Q: What is the target, and where does the antibody sit on it?

A: It is the succinate dehydrogenase flavin-adding protein of a Hyphomicrobiales bacterium, also annotated as the antitoxin of the CptAB toxin-antitoxin pair. The binder, an antibody Fv, sits on an acidic patch of helices and loops. Every structure and binding effect here is computed rather than measured.

Q: The target sequence is MIKNLPDTQNRRKRVLWRARHRGMKEMDLMLGRYAEQNLAGMNEAQLTEFETILEVSDALLLDWLTGKSETPDDFQTVMFTQIKSQSFLTSDYKKL

The starting heavy and light chains are VH: EVQLLESGGGLVQPGGSLRLSCAASGFTNKNLSMNWVRQAPGKGLEWVSSITGLGDKIYYADSLKGRFTISRDNSKNTLYLQMNSLRAEDTAVYYCARIDLENRLIWGQGTLVTVSS VL: QSVLTQPPSASGTPGQRVTISCTGTSSNNLGNQIVSWYQQLPGTAPKLLIYGDKPADSGVPNRFSGSKSGTSASLAISGLRSEDFADYYCGTRDSSTRADVFGGGTRLEIK

Here is the predicted structure of the unmutated complex.
């Protein structure tokens, strides 16, 4: 027994850090913004769903977003749709 | 060390019911689709049913419509198949199968269901 | 009623190469679907062997390979060994029905 048992605050801190530090700027922005805006209000099921999305590689997420591969049923959800709405495509893409 | 372990198979009379379970362990990602696939003795593989990780989408083979119910309990990492109105042609080994993040199927060991008088 | 067509059997002698076909039908022509190959040794569960053109994991010998052209996919086994005696199934997920579909299976015999 350790007096520093894991709790939902520690879990949320780890999830936020993972969402911001993916290695691809598009994914960092999309997932990081969603986490910053929504993480505090997520219940256990929503946290588990978000954690599952965070385990998908950036390459595979990009394939789904661009239509190179079909998005699996597991990720055709309200949460994934909301995350996609954090896209930088309308504003950030114009800098190119 | 991922494992899928089916249980609940056995001998049942026609018209009877049986509930299969599949315990999942060792997976780091918990909210991915799971499936039941069956194989009658000496026959090929037949997909039975699928349920998404969240449980929000459920699919059944047309031939089984209305008799079988798939469900899951994510707090126990367990998949279920409730089989009602069983018939002799439902005799098979029933496999649990789960996808990974790369959409590949990982199979359990199977549990035998025998429907016979 | 398998949606995918496989020959019911194949055979070869140790050291030879054998190819097992998996052909789409009018109801599912394989399209852009990824075709998987499963090995089922006698008395065991199916095990994923090939996913598309890649081995399932590092434990799959490199003498197993998969390919796809149009409405047909193939599993090739080179350097046949006696332990390759098994049933081999192709499978894919039908995008429109969301059903997993399998071929009828091919019994490979090593003579």
């Amino acid at each position: 027994m350790i007096k520093n048992l894991p709790d939902t605050q520690n879990r949320r801190k780890r999830v936020l850090w993972r969402a911001r530090h993916r290695g691809m700027k598009e994914m960092d922005l999309m997932l990081g913004r969603y986490a910053e805006q929504n993480l505090a209000g997520m219940n256990e099921a929503q946290l588990t769903e978000f954690e599952t999305i965070l385990e998908v590689s950036d390459a595979l997420l990009l394939d789904w977003l661009t239509g190179k591969s079909e998005t699996p049923d597991d990720f055709q959800t309200v949460m994934f749709t909301q995350i996609k709405s954090q896209s930088f495509l309308t504003s950030d893409y114009k800098k190119l | 060390e991922v494992q899928l372990l089916e249980s609940g198979g056995g001998l049942v009379q026609p018209g009877g019911s049986l509930r299969l379970s599949c315990a999942a362990s060792g997976f780091t990602n918990k909210n991915l689709s799971m499936n039941w696939v069956r194989q009658a003795p000496g026959k090929g593989l037949e997909w039975v049913s699928s349920i998404t990780g969240l449980g929000d989408k459920i699919y059944y083979a047309d031939s089984l419509k209305g008799r079988f119910t798939i469900s899951r309990d994510n707090s126990k990492n367990t998949l279920y198949l409730q089989m009602n109105s069983l018939r002799a042609e439902d005799t098979a080994v029933y496999y649990c199968a789960r996808i990974d993040l790369e959409n590949r199927l990982i199979w359990g060991q199977g549990t035998l269901v025998t429907v016979s008088s | 009623q398998s949606v995918l067509t496989q020959p019911p059997s194949a055979s070869g002698t140790p050291g030879q190469r054998v190819t097992i076909s998996c052909t789409g039908t009018s109801s599912n022509n394989l399209g852009n679907q990824i075709v998987s190959w499963y090995q089922q040794l006698p008395g065991t569960a199916p095990k994923l062997l090939i996913y598309g053109d890649k081995p399932a994991d590092s434990g799959v010998p490199n003498r197993f390979s998969g390919s796809k052209s149009g409405t047909s996919a193939s599993l090739a086994i080179s350097g046949l060994r006696s332990e390759d005696f098994a049933d081999y199934y192709c499978g894919t997920r039908d995008s429109s029905t969301r059903a997993d579909v399998f071929g009828g299976g091919t019994r490979l015999e090593i003579k």

What holds them together?

A: With each chain numbered sequentially, target D73 meets heavy T52, K57 and Y59 and light R93 and R98. Target D74 hydrogen-bonds to heavy S33 and G53, while heavy L32 and L101 pack against the target nearby. Each design is compared with the template, the best design so far.

Q: Does heavy L54->I + heavy D56->Y bind more tightly than the template?

A: No, predicted binding is much weaker. In CDR-H2, L54 rests on target E49 and T77, while D56 has no steady contact. The design has no reliable pose, so the contacts cannot tell us which replacement is responsible.

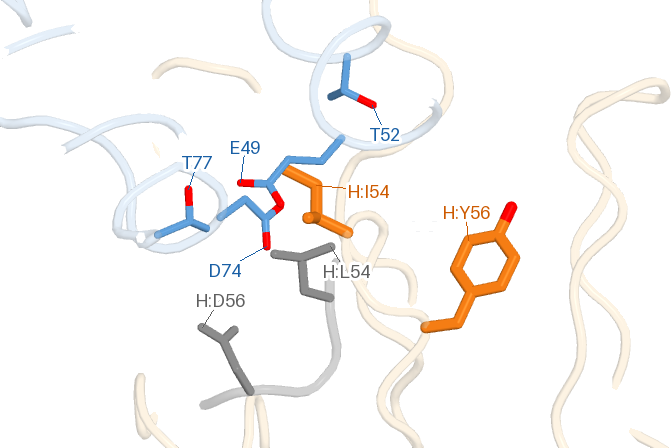
Heavy L54->I + heavy D56->Y near target E49, T52, D74 and T77, with old side chains gray, new ones orange and target residues blue. Only one of the repeated predictions is pictured each time, with dashes for its possible hydrogen bonds; only those that persist from model to model count as bonds in the text.

Q: Is light R98->V a better binder?

A: No, it is predicted to be poorer. This CDR-L3 arginine forms salt bridges with target E70 and D73. Valine is short and uncharged, so it probably leaves those acids without a partner, although the new pose is uncertain.

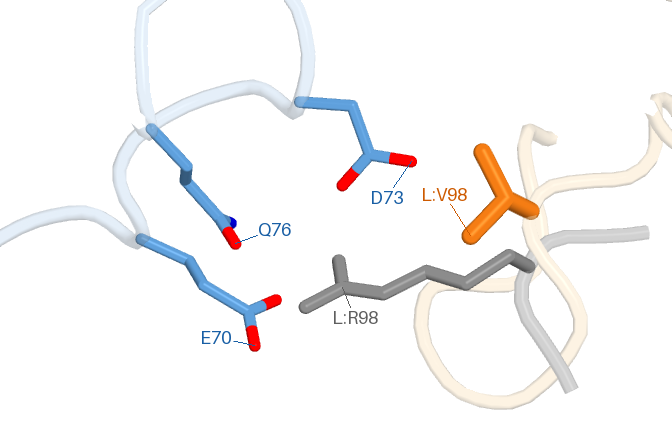
Light R98->V beside target E70, D73 and Q76.

Q: Is heavy L101->K predicted to be better?

A: No, worse. L101 in CDR-H3 packs against target E55 and V56. Lysine might seem to suit the glutamate, but no convincing pose emerges. Nonpolar packing may matter more here than charge.

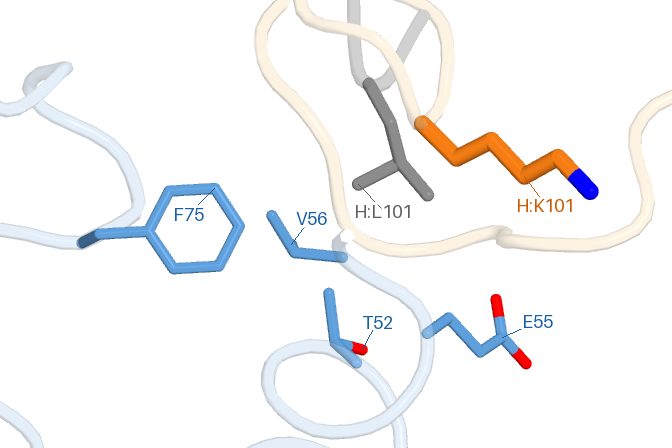
Heavy L101->K with target T52, E55, V56 and F75.

Q: Is heavy T52->V tighter or looser?

A: Looser, by prediction, and with no dependable pose. This CDR-H2 threonine lies against target D73. Valine keeps the shape but swaps a hydroxyl for a methyl, which may suit the carboxylate or the surrounding loop less well.

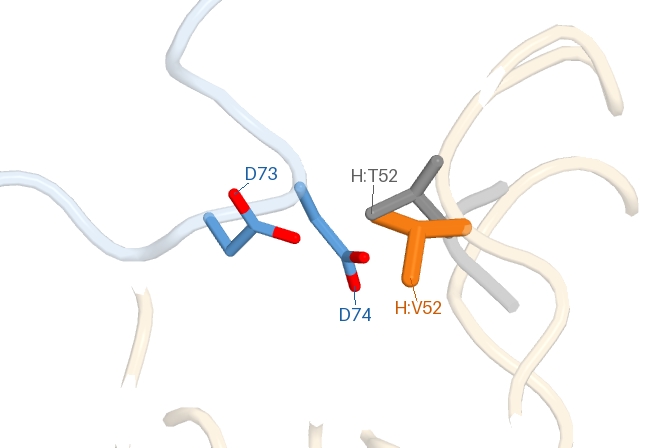
Heavy T52->V next to target D73 and D74.

Q: Is binding lost with heavy N29->W?

A: Yes, predicted binding declines. N29 in CDR-H1 only grazes target E55. Tryptophan finds no steady contact, and heavy L32 loses its packing on target F75, so the large ring may disturb the loop.

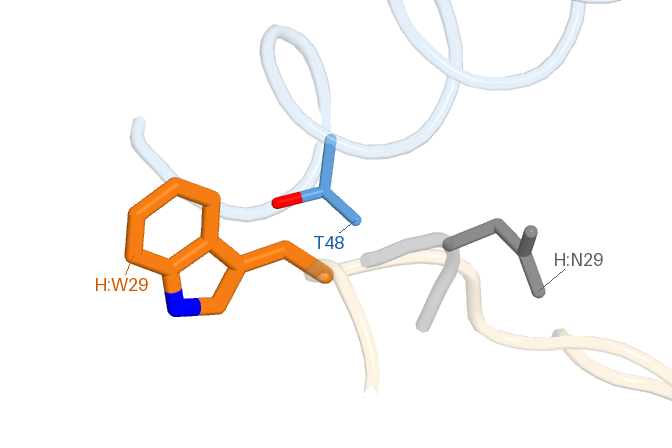
Heavy N29->W near target T48, with the old binder laid onto the new pose.

Q: Does heavy L32->M + heavy L101->H bind more tightly?

A: No, computed binding is weaker. L32 packs on target D74 and F75, and L101 on target E55 and V56. Flexible methionine or polar histidine could loosen that packing, but the pose is unreliable and their effects cannot be separated.

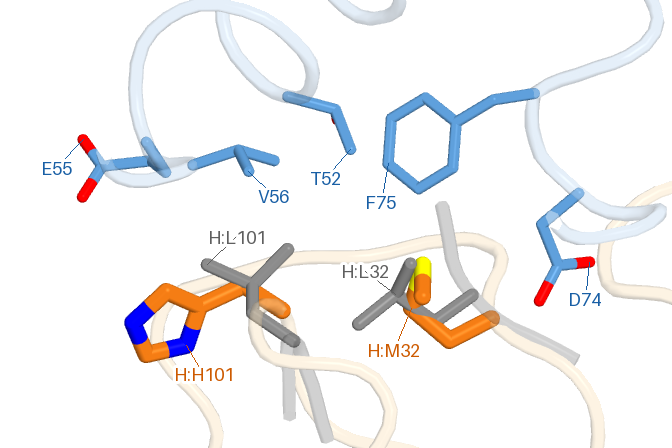
Heavy L32->M + heavy L101->H among target T52, E55, V56, D74 and F75.

Q: Is heavy L54->I + light R93->K a better binder?

A: No, they are predicted to be on par, and the template stays. Position 54 loses its packing on target E49 and T77, lysine drops the arginine's salt bridge to target D73, and light R98 stops packing on D73. Those contacts seem dispensable. This also makes heavy D56->Y the likelier culprit in the earlier pair, without proving it.

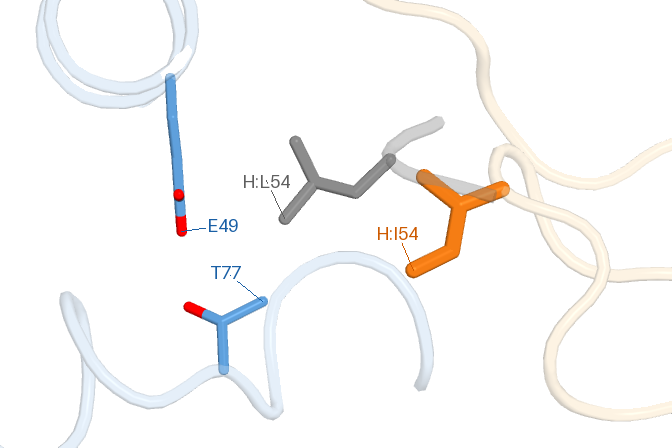
Heavy L54->I beside target E49 and T77.

Q: Is heavy L32->F + light S95->N predicted to be better?

A: No, far worse. L32 sits against target D74 and F75, whereas S95 in CDR-L3 only brushes target E70. Phenylalanine may be too bulky, but there is no trustworthy pose, and asparagine could share the blame.

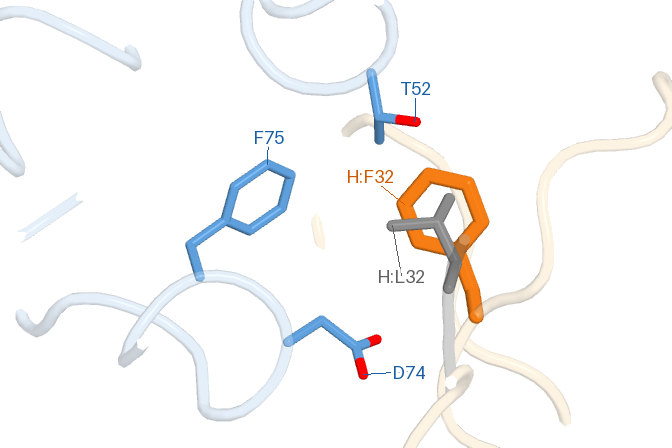
Heavy L32->F with target T52, D74 and F75.

Q: Is heavy K30->I + heavy N103->Q tighter or looser?

A: Tighter in the prediction, so this becomes the template. K30 in CDR-H1 hardly reaches target T52, but isoleucine packs on T52 and E55. N103 in CDR-H3 has no steady contact, while the longer glutamine reaches target P72. Heavy Y59 also gains packing on target D73. Both replacements add contact, and either or both may explain the gain.

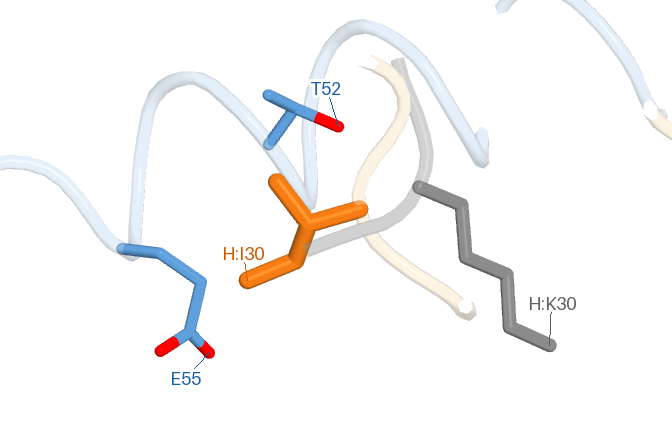
Heavy K30->I against target T52 and E55.

Q: Is binding lost with heavy I99->L + heavy L101->V?

A: No, predicted binding improves, and both replacements are carried forward. In CDR-H3, position 99 goes from skimming target D74 to no steady contact. L101 packs only on target E55 in the template, whereas valine reaches E55, V56 and F75.

The pose shifts too. Heavy N29 now packs on target T52 and hydrogen-bonds to E55, and heavy I30 trades target E55 for T48. Heavy L32 leaves target F75, and heavy L54 leaves target T77. The smaller valine may permit a closer fit, though L99 could contribute indirectly.

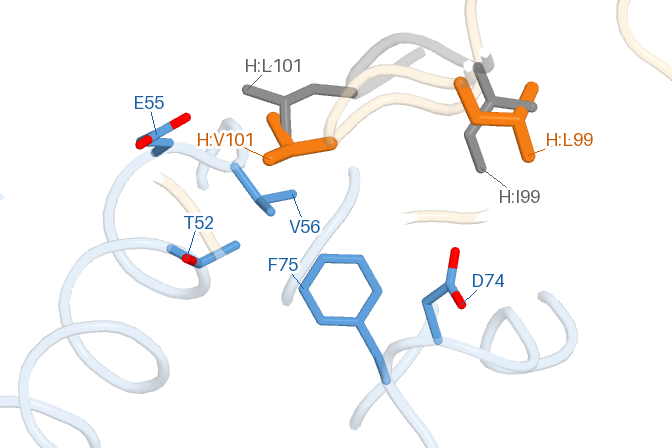
Heavy I99->L + heavy L101->V near target T52, E55, V56, D74 and F75.

Q: Does heavy I30->K + heavy V101->L bind more tightly?

A: No, modelled binding is weaker with these starting residues restored. Lysine keeps a backbone hydrogen bond to target T52 but loses the packing on T48, E49 and T52. Leucine retains only target E55. Heavy N29 loses its grip on target T52 and E55, and heavy E102 its bond to the target S57 backbone. Gains at heavy L32 and K57 apparently fail to compensate. This supports I30 and V101 as a pair.

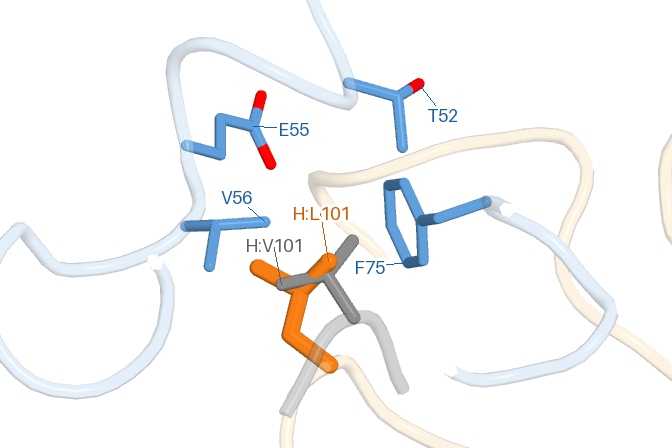
Heavy V101->L with target T52, E55, V56 and F75.

Q: Is heavy I30->V + heavy L32->R a better binder?

A: No, it is predicted to be much poorer. Arginine keeps leucine's packing on target D74 and adds a salt bridge, but valine loses isoleucine's hold on target T48, E49 and T52. Heavy K57 loses its salt bridge to target D73, and heavy V101 leaves target F75. New contacts form with target L60, W64 and S69, suggesting that the binder is displaced. Either replacement could cause that.

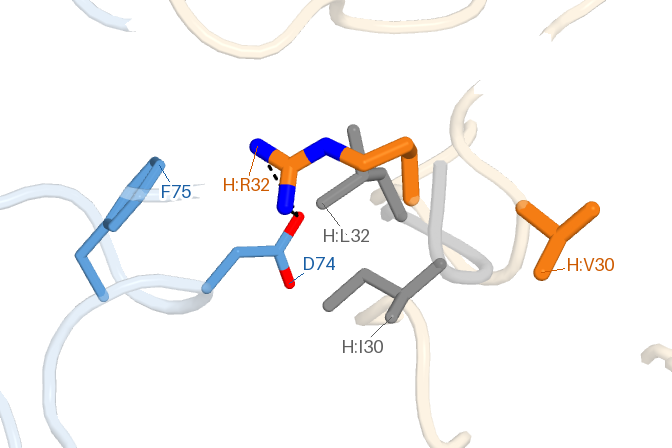
Heavy I30->V + heavy L32->R near target D74 and F75, with the old binder laid onto the new pose.

Q: Is heavy K57->S + heavy Y59->W predicted to be better?

A: No, far worse. In CDR-H2, K57 forms a salt bridge with target D73 and a hydrogen bond with Q76, and Y59 hydrogen-bonds to D73. Serine makes no steady contact, and tryptophan scarcely meets D73. Removing these polar partners together probably explains the drop.

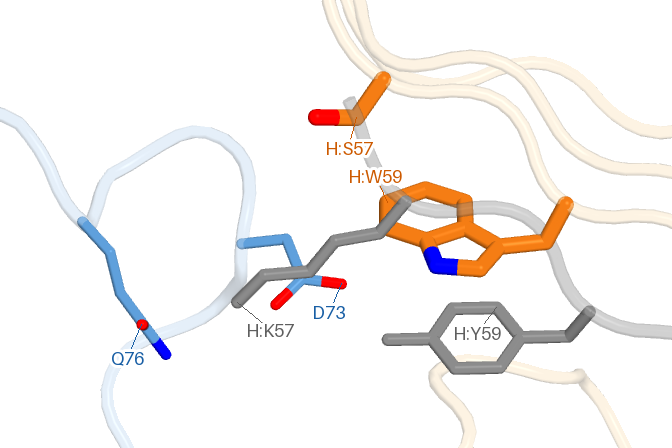
Heavy K57->S + heavy Y59->W beside target D73 and Q76.

Q: Is heavy E102->D tighter or looser?

A: It is predicted to be tighter and becomes the template. This CDR-H3 glutamate hydrogen-bonds to target S57, including its backbone, and packs on L60. Aspartate keeps all that and also packs on S57. Heavy L32 regains target F75, and heavy Q103 reaches target W64. The same charge on a shorter side chain seems to draw the loop closer.

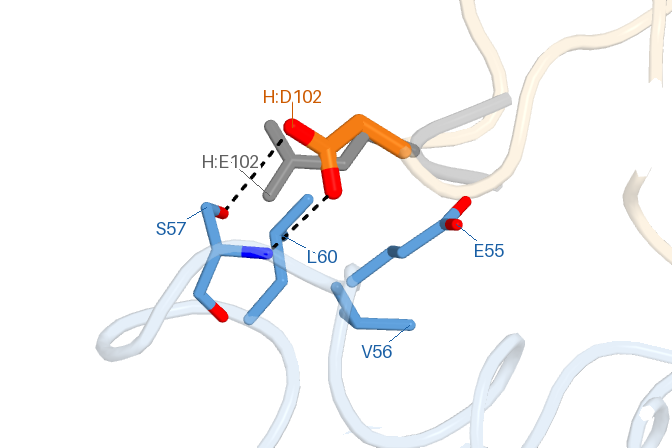
Heavy E102->D with target E55, V56, S57 and L60.

Q: Is binding lost with heavy S33->K?

A: Yes, computed binding declines. S33 in CDR-H1 hydrogen-bonds to target D74 through both backbone and side chain. Lysine keeps only the backbone bond, though it and light R93 gain salt bridges to target D73. Meanwhile heavy N29 comes off target T52, and heavy I30 off T48 and E49. A small hydroxyl appears to fit better than a long cation.

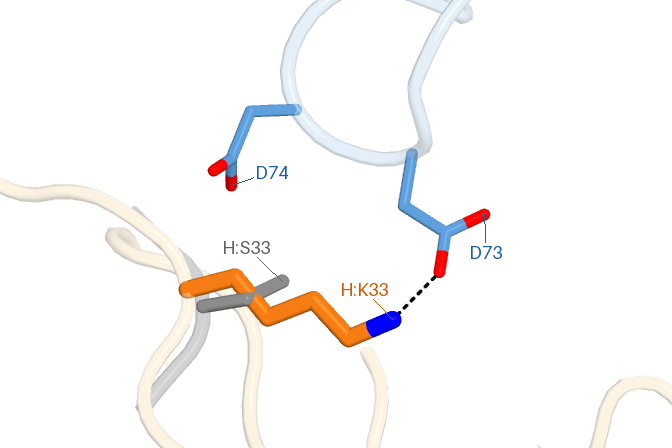
Heavy S33->K next to target D73 and D74.

Q: Does heavy G53->Q bind more tightly?

A: No, predicted binding is weaker. Glutamine preserves this CDR-H2 glycine's backbone bond to target D74 but adds no contact. Heavy N29 loses target T52, and heavy I30 loses target E49 and its backbone bond to T52. The added side chain may nudge neighboring CDR-H1 out of place.

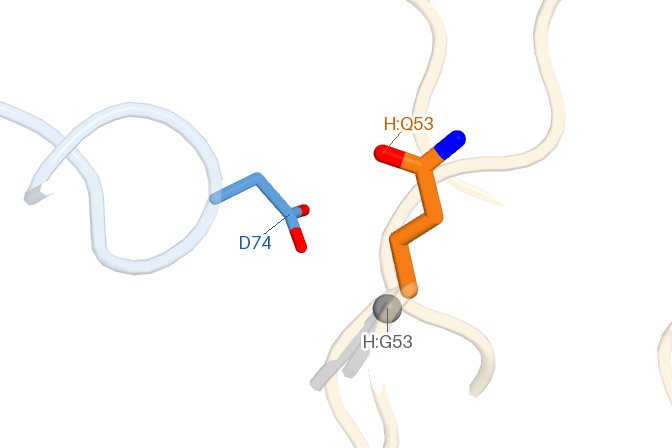
Heavy G53->Q beside target D74.

Q: Is light Y51->F a better binder?

A: No, the prediction puts them on par, so the template stays. Either ring at this framework position only grazes target L60, and the hydroxyl seems to contribute little.

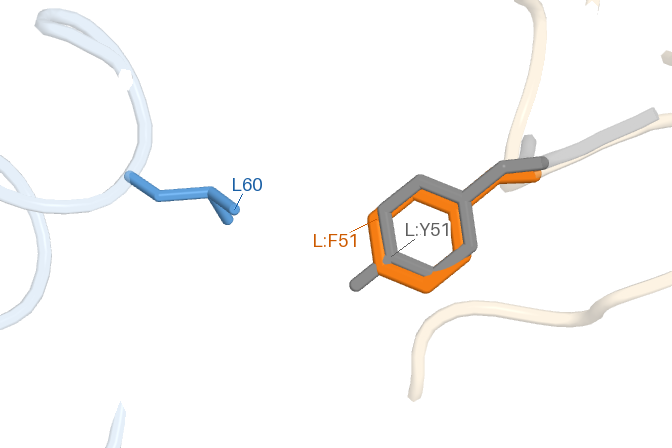
Light Y51->F near target L60.

Q: Is heavy I30->L + heavy S33->D predicted to be better?

A: No, far worse, with no reliable pose. I30 packs on target T48, E49 and T52, and S33 bonds to target D74. Aspartate would put a negative charge beside that acid, so repulsion is plausible, though leucine's different branching may also hurt.

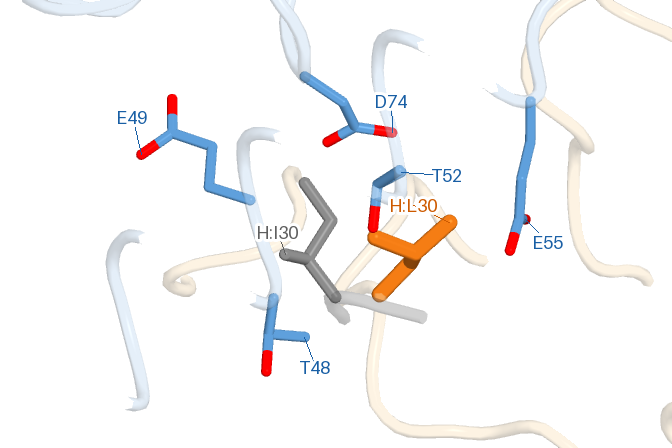
Heavy I30->L near target T48, E49, T52, E55 and D74, with the variant laid onto the template's pose.

Q: Which design is best overall?

A: The one carrying heavy K30->I + I99->L + L101->V + E102->D + N103->Q, with the light chain unchanged. It is predicted to bind far better than the start, and its interface is modelled with confidence.

Its sequences are VH: EVQLLESGGGLVQPGGSLRLSCAASGFTNINLSMNWVRQAPGKGLEWVSSITGLGDKIYYADSLKGRFTISRDNSKNTLYLQMNSLRAEDTAVYYCARLDVDQRLIWGQGTLVTVSS VL: QSVLTQPPSASGTPGQRVTISCTGTSSNNLGNQIVSWYQQLPGTAPKLLIYGDKPADSGVPNRFSGSKSGTSASLAISGLRSEDFADYYCGTRDSSTRADVFGGGTRLEIK

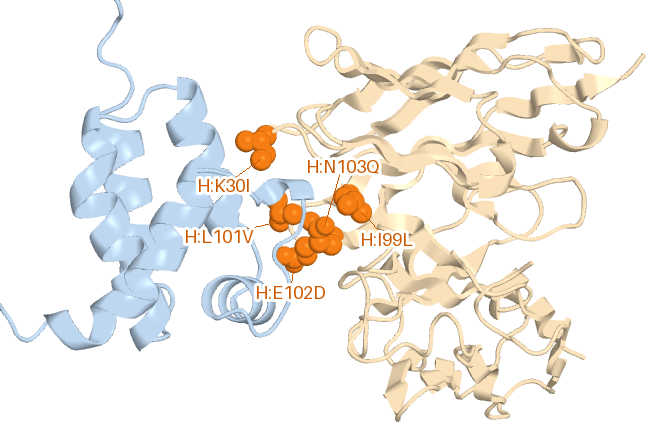
The whole final complex, with the target pale blue, the binder pale orange and side chains that differ from the start as orange spheres.

Q: What does this target want from a binder?

A: The predictions favor positive and hydrogen-bonding partners around target D73: light R98, which also pairs with E70, and heavy K57 and Y59, with threonine kept at heavy 52. Beside target D74 they favor small residues, heavy S33 and G53.

For packing, they favor aliphatic side chains: heavy I30 on target T48, E49 and T52, heavy L32 on D74 and F75, and heavy V101 on E55, V56 and F75. They also favor a short acid at heavy 102 for target S57, with heavy Q103 against W64 and P72. Of the retained replacements, only D102 is shown to help by itself.

They disfavor added bulk at heavy 29 and 53, and lysine at heavy 33 or 101. Acidic as the site is, a new salt bridge does not appear to repay lost packing.